# Antibody substitutions against a Nonomuraea ACT domain-containing protein

Target sequence: MGEFTEVRATIDGHERAAELAHAILTAGLATSIDIAEAPVPHRAEPAWQLTLVTTARQLPLLERRIKDSGADLVSEPVELP

Starting antibody Fv: VH: EVQLVESGGGLVQPGGSLRLSCAASGFILSFAHLHWVRQAPGKGLEWVAVVNVFSGSTNYADSVKGRFTISADTSKNTAYLQMNSLRAEDTAVYYCSRGKAVIILVFFYWGQGTLVTVSS VL: DIQMTQSPSSLSASVGDRVTITCRASQDIGNWLAWYQQKPGKAPKLLIYSASRLQSGVPSRFSGSRSGTDFTLTISSLQPEDFATYYCQQFYSSSLYGTFGQGTKVEIK

Modelled complex:
Amino acid sequence: MGEFTEVRATIDGHERAAELAHAILTAGLATSIDIAEAPVPHRAEPAWQLTLVTTARQLPLLERRIKDSGADLVSEPVELP
Amino acid sequence: EVQLVESGGGLVQPGGSLRLSCAASGFILSFAHLHWVRQAPGKGLEWVAVVNVFSGSTNYADSVKGRFTISADTSKNTAYLQMNSLRAEDTAVYYCSRGKAVIILVFFYWGQGTLVTVSS
Amino acid sequence: DIQMTQSPSSLSASVGDRVTITCRASQDIGNWLAWYQQKPGKAPKLLIYSASRLQSGVPSRFSGSRSGTDFTLTISSLQPEDFATYYCQQFYSSSLYGTFGQGTKVEIK
């Protein structure tokens, strides 16, 4: 049973990505978030990918917030100390 | 694309103070953890301090507690190490370093370092 | 406290040699160990994390392994550019951020 989950979420707009990251950190659902450009085929404007770690317990709350923001996500268990 | 550039090193007398800067680019400092790691001439690596920039939470090596303060100015995307009551044993190259959000304690990114010399 | 003891402190080897460097933890730290390479006048560079995971862009001649509290960095065929000092670092306990071994200097004959 994994305690931690890596989450990757993709959203359009740099400002929207920063707002989502701020909301996630404010809610205490992660302690650090990486934000990077994610190219989109056939589109000049990139999407933005957030990468973070949360607990298995917090994952449902995080998923709901990400989906309510209109973002797609994937998650996978990760082993951390 | 992630870059960290340290500055502010120099020569200082024992008991003096110095403030180091770490200018970040290619990532948003506000959501990250940032570390300082130092290396005395001819010696190994020693972790010094960390800040969770978002929460403001910090931690320090025992050797520097009470003398050093790590902080960040998110409007400038820059972190700082305020060093007070400097001692000869604080002489080192100081690196700022960053992990990844998945593993914040592994140092994936390093600046070039800035030399601090505390002459006795 | 967790102490990391590296051995040897230095070694000399020829191009093409297999080189091993060992790091021992004073207690069980799981797989939570990283290896760094540092060349003179340069910042350290991450080689391996989580005991055996190779960082992107690091040549496949580098590998890491664990046996209990003993961790090994192996260079399968030493190259001239591998002249450097190597450090291990535990990241098991966040209260002891960045505990490093004392380093191993690899010199090329």

The site on this ACT domain-containing protein spans a helical face (Ala18, Ala21, His22, Leu25, Thr26), a loop running into a strand (Thr31 to Ile35), nearby strand residues including Glu6 and Val53, and the tail (Glu79 to Pro81). All structures and binding outcomes here are predicted rather than measured.

HC and LC mark the antibody's heavy and light chains, each numbered sequentially; unmarked residues belong to the target. Each variant makes one substitution in the reference, the best design so far, which is initially the starting Fv.

## HC F54T

Would dropping HC F54T from the panel mean missing a better binder?

Result: No, predicted binding declines sharply. HC Phe54, in CDR-H2, lies against His22, Leu25 and Thr26. With threonine, no reliable pose emerges, probably because this small, polar side chain cannot cover the helix as the ring does.

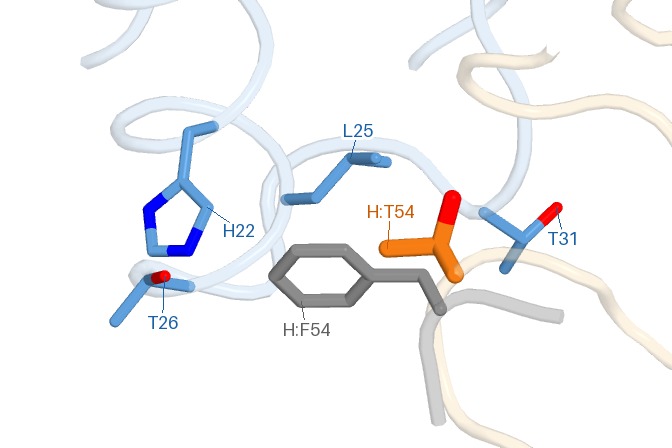
HC F54T overlaid on the reference pose near His22, Leu25, Thr26 and Thr31, with the old side chain gray, the new one orange and target residues blue. Only one of the repeated predictions is pictured each time, with dashes for its possible hydrogen bonds; the text counts only contacts that most of the models share.

## LC W32L

Is LC W32L a better, worse or equivalent binder?

Result: Much worse, by prediction. LC Trp32, in CDR-L1, rests on Glu79, Leu80 and Pro81. Leucine leaves the complex without a dependable pose, suggesting that the tail needs the broad indole surface as well as hydrophobicity.

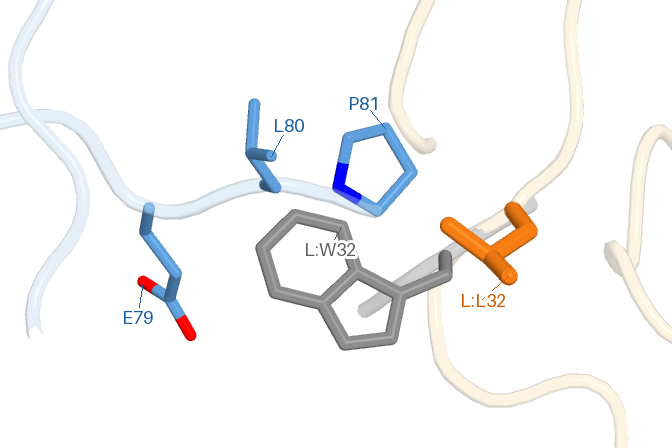
LC W32L beside Glu79, Leu80 and Pro81.

## HC A101M

Relative to the reference, would HC A101M be expected to raise or lower binding?

Result: Lower it greatly. HC Ala101, in CDR-H3, nestles against Ser32, Ile33 and Asp34, and its backbone hydrogen-bonds to Asp34. The methionine variant cannot be placed with confidence; its longer side chain probably crowds this close fit.

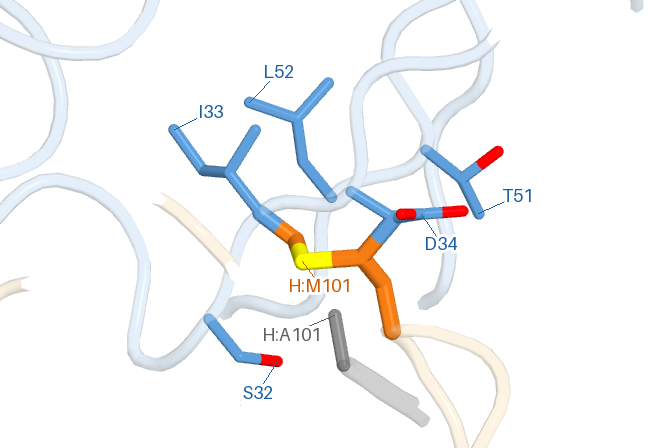
HC A101M overlaid on the reference pose near Ser32, Ile33 and Asp34.

## HC K100Y

Does HC K100Y show enhanced predicted affinity over the reference?

Result: No, greatly diminished. HC Lys100, in CDR-H3, only grazes Asp34, yet tyrosine yields no convincing pose. Losing a positive charge near the aspartate, or adding a rigid ring, may be responsible.

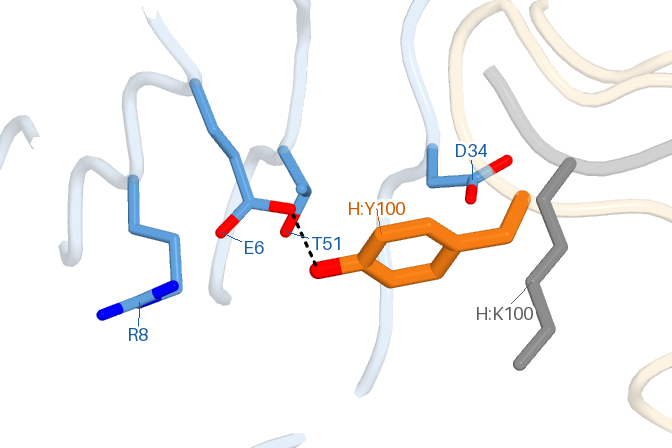
HC K100Y near Glu6, Arg8, Asp34 and Thr51.

## HC F31T

What is HC F31T predicted to do to the interaction?

Result: It loosens it severely. HC Phe31, in CDR-H1, packs against Ala18, Ala21, His22, Leu25, Ile33 and Ile35, while its backbone hydrogen-bonds to Ser32 and the Ile33 backbone. Threonine gives no reliable pose and probably leaves this largely nonpolar pocket underfilled.

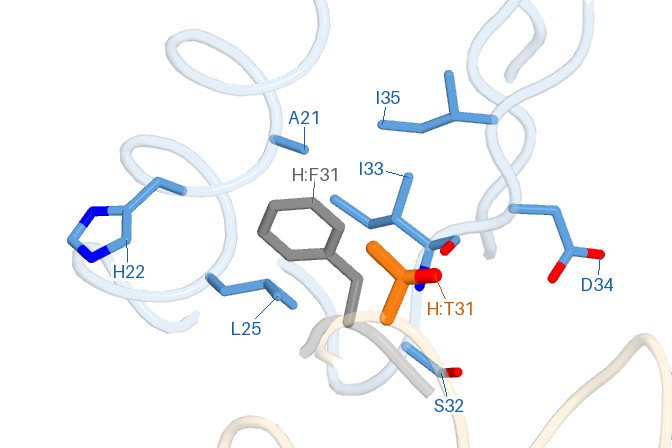
HC F31T overlaid on the reference pose near Ala21, His22, Leu25, Ile33 and Ile35.

## HC A101G

Would omitting HC A101G mean overlooking a better binder?

Result: No, modelled binding falls steeply. Glycine keeps the backbone hydrogen bond to Asp34 but loses alanine's packing. HC Phe31 also loses its hydrogen bonds and its contact with Ile33.

CDR-H1 instead engages farther along the target: HC Gly26 and HC Ile28 pair backbones with Glu37 and Ile35, respectively, and HC Phe27 meets Ala36. Alanine's methyl group may help hold the original alignment.

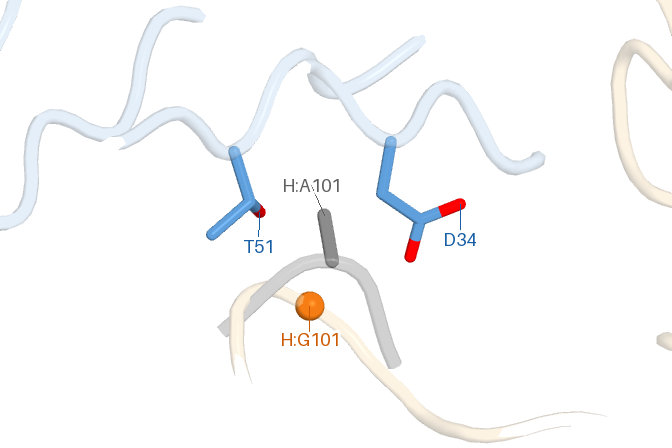
HC A101G near Asp34 and Thr51, with the reference overlaid on the new pose.

## HC F31L

How does HC F31L rate: better, worse or equivalent?

Result: A far worse predicted binder. Leucine preserves the hydrophobic character of HC Phe31, yet no trustworthy pose results. The pocket between the helix and Ile35 seems to require the ring's size or flat shape.

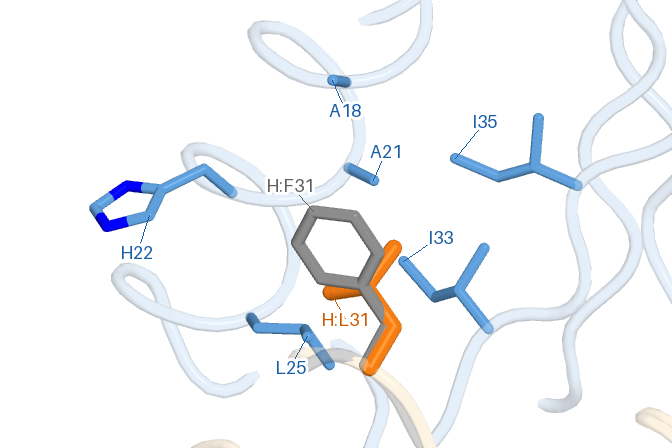
HC F31L overlaid on the reference pose near Ala18, Ala21, His22, Leu25, Ile33 and Ile35.

## HC A101K

Should HC A101K be expected to raise or lower binding?

Result: Lower it substantially. Lysine could in principle pair with Asp34, but the variant finds no dependable pose. As with methionine, a long side chain probably cannot fit where alanine meets Ser32 to Asp34.

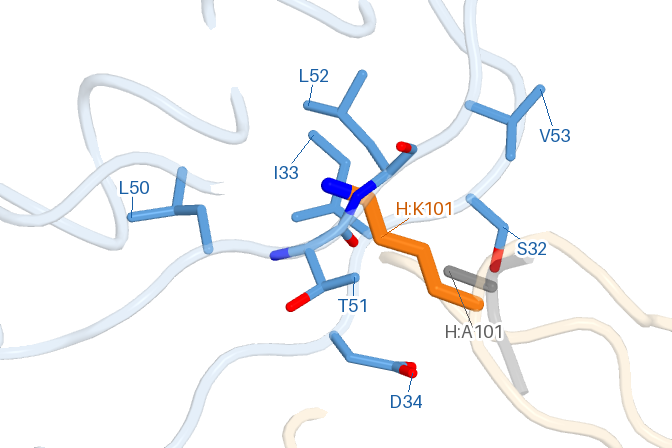
HC A101K overlaid on the reference pose near Ser32, Ile33, Asp34 and Val53.

## HC F31V

Is predicted affinity enhanced in HC F31V?

Result: No, it is sharply diminished, and the pose is uncertain. Valine is nonpolar but short and branched near the backbone, so it probably cannot span the pocket from Leu25 to Ile35 as phenylalanine does.

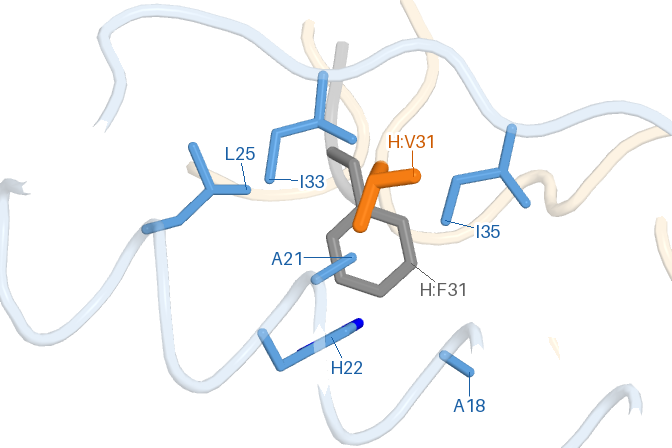
HC F31V near Ala18, Ala21, His22, Leu25, Ile33 and Ile35.

## HC F108Y

What does HC F108Y do to the modelled interaction?

Result: It loosens it greatly. HC Phe108, in CDR-H3, has no consistent target contact, yet adding a hydroxyl leaves no credible pose. The contacts do not explain this; an effect on loop shape is possible.

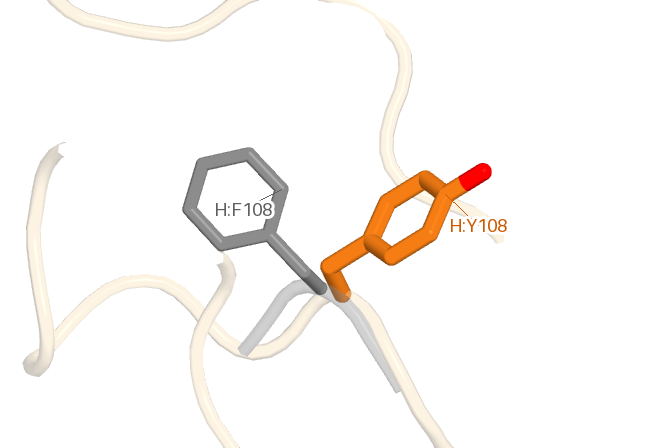
HC F108Y overlaid on the reference pose, with no target residue close enough to draw.

## HC N52R

Would dropping HC N52R mean missing a better binder?

Result: Yes, keep it; it is predicted to bind better and becomes the reference. HC Asn52, in CDR-H2, brushes Thr31, whereas arginine makes no lasting target contact.

The benefit may be indirect: HC His33 gains hydrogen bonds to Thr31, including its backbone. Meanwhile, HC Phe31 stops packing on Ile33, and HC Ile103 leaves Leu80.

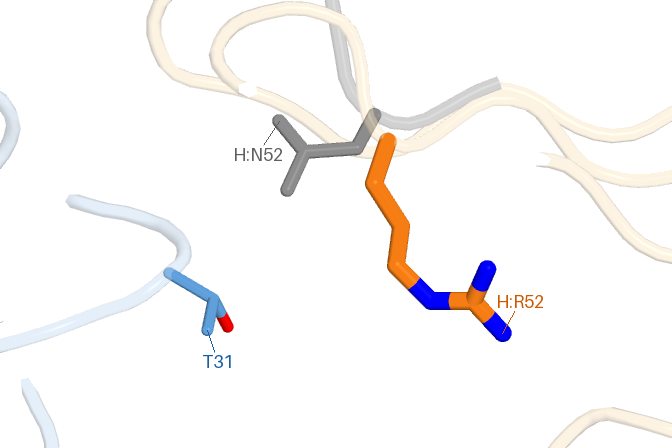
HC N52R near Thr31.

## HC S30L

Is HC S30L better than, worse than or equivalent to the reference?

Result: A much better predicted binder, and the new reference, carrying HC N52R with it. In CDR-H1, serine's slight contact with Leu25 gives way to leucine's slight contact with His22. HC His33 gains packing on Ser32 and, of its hydrogen bonds to Thr31, keeps only the backbone one.

These modest changes hardly explain so large a gain. Leucine may help settle the loop beside the helix.

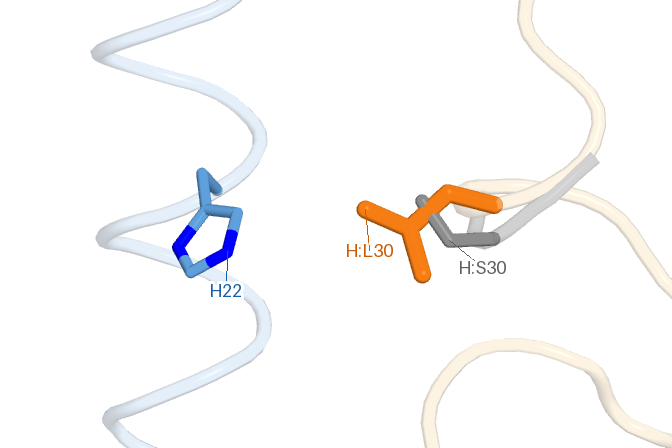
HC S30L near His22.

## HC F31M

Relative to the reference, is HC F31M likely to raise or lower binding?

Result: Lower it greatly, by prediction. HC Phe31 still fills the pocket between the helix and Ile35 in the reference, but methionine gives no reliable pose. A flexible hydrophobic chain apparently cannot replace the rigid ring.

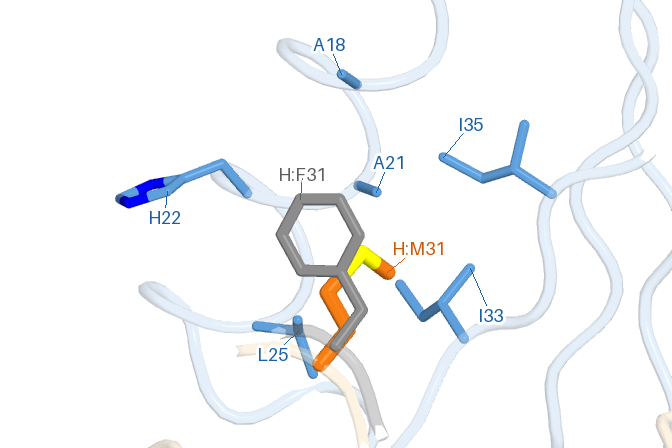
HC F31M overlaid on the reference pose near Ala18, Ala21, His22, Leu25, Ile33 and Ile35.

## HC F54H

Does HC F54H show enhanced computed affinity?

Result: No, strongly diminished. Histidine hydrogen-bonds to His22 and still touches Leu25, but packing on His22 and Thr26 is lost and the binder shifts. Together with threonine, this suggests that the helix favors a large nonpolar ring here.

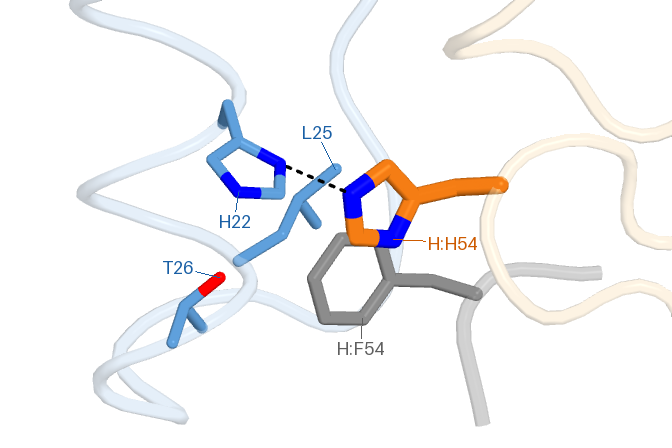
HC F54H beside His22, Leu25 and Thr26.

## HC L105Y

How is HC L105Y predicted to affect the interaction?

Result: Nothing notable changes, and the reference stays. HC Leu105, in CDR-H3, has no persistent target contact, while tyrosine reaches Pro81. Aromatic rings often pack well on proline, but this added contact brings no evident benefit.

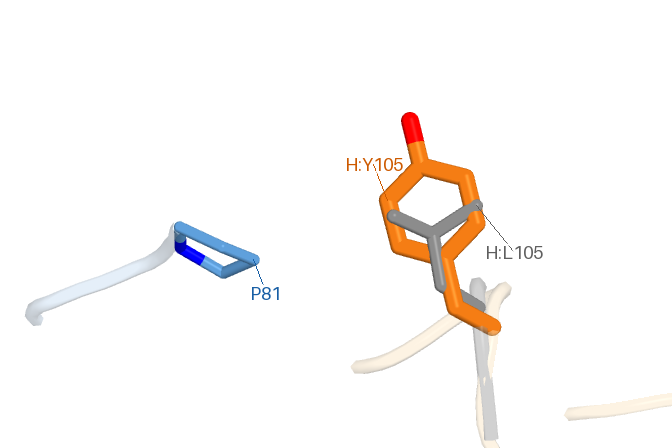
HC L105Y beside Pro81.

## HC K100R

Would leaving out HC K100R mean missing a better binder?

Result: No, predicted binding is about the same, and lysine is retained. Arginine, like lysine, only skims Asp34. Given the tyrosine result, a flexible, positively charged side chain appears to suit this position.

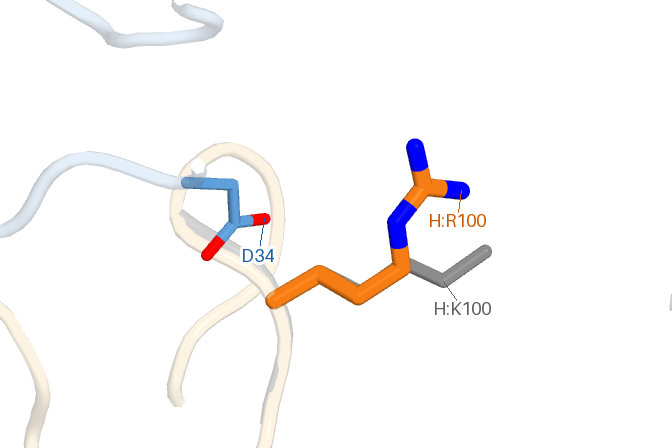
HC K100R near Asp34.

## LC F91L

Does LC F91L make a better, worse or equivalent binder?

Result: A worse predicted binder. LC Phe91, in CDR-L3, packs against Pro81, which leucine scarcely reaches. The flat aromatic face probably matches the proline ring better.

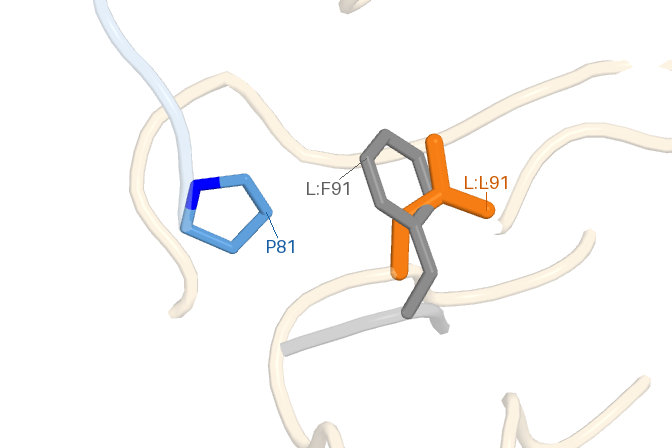
LC F91L beside Pro81.

## HC V102L

Would HC V102L be expected to raise or lower binding?

Result: Lower it considerably. HC Val102, in CDR-H3, contacts Glu6 and Val53. With leucine the binder shifts, placing this residue against His22 and Leu25 instead. HC His33 loses its packing on Ser32, as does HC Ala101 on Ser32 and Asp34. The longer side chain may not fit the original seat.

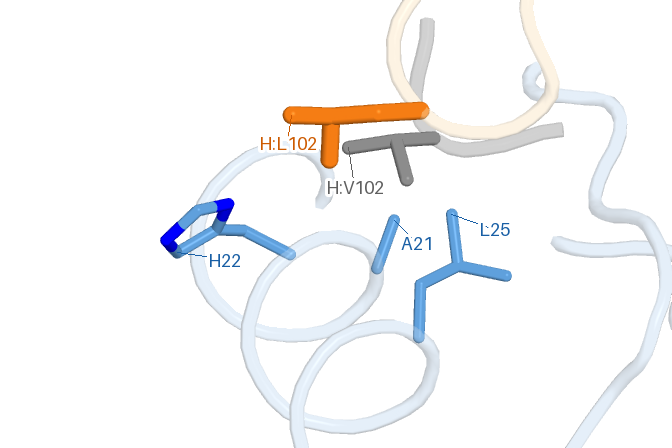
HC V102L near Ala21, His22 and Leu25, with the reference overlaid on the new pose.

## The final design

The best design combines HC N52R and HC S30L. It has a confidently modelled interface and is predicted to bind far better than the starting Fv.

Final sequence: VH: EVQLVESGGGLVQPGGSLRLSCAASGFILLFAHLHWVRQAPGKGLEWVAVVRVFSGSTNYADSVKGRFTISADTSKNTAYLQMNSLRAEDTAVYYCSRGKAVIILVFFYWGQGTLVTVSS VL: DIQMTQSPSSLSASVGDRVTITCRASQDIGNWLAWYQQKPGKAPKLLIYSASRLQSGVPSRFSGSRSGTDFTLTISSLQPEDFATYYCQQFYSSSLYGTFGQGTKVEIK

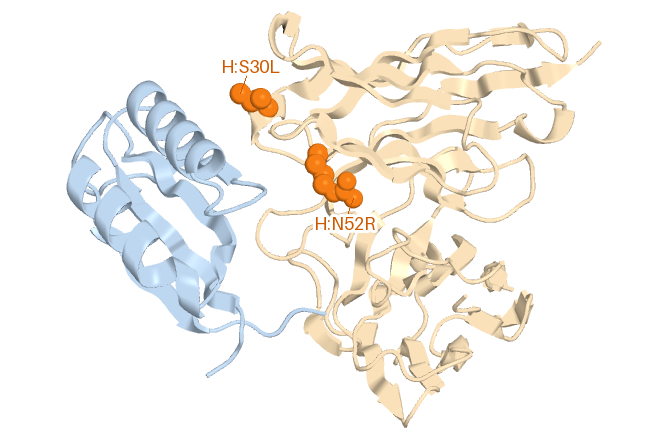
The final complex, with the target pale blue, the binder pale orange and the substituted side chains as orange spheres.

## What the target wants from a binder

The predictions favor phenylalanine at HC 31, between the helix and Ile35, and at HC 54, against His22, Leu25 and Thr26. On the tail, they favor the aromatic rings of LC Trp32 and LC Phe91.

In CDR-H3 they favor compact side chains: HC Ala101 against Ser32 to Asp34, and HC Val102 against Glu6 and Val53. Near Asp34, either lysine or arginine serves at HC 100. The final model also retains a salt bridge from HC Arg98 to Asp34 and a hydrogen bond from HC His33 to the Thr31 backbone, though neither antibody residue is tested by substitution.

Predicted gains come from HC Arg52 and HC Leu30, which sit beside the main contacts and probably act indirectly. The models argue against replacing the aromatic anchors with smaller or non-aromatic residues, enlarging HC 101 or HC 102, trimming HC 101 to glycine, and placing tyrosine at HC 100 or HC 108.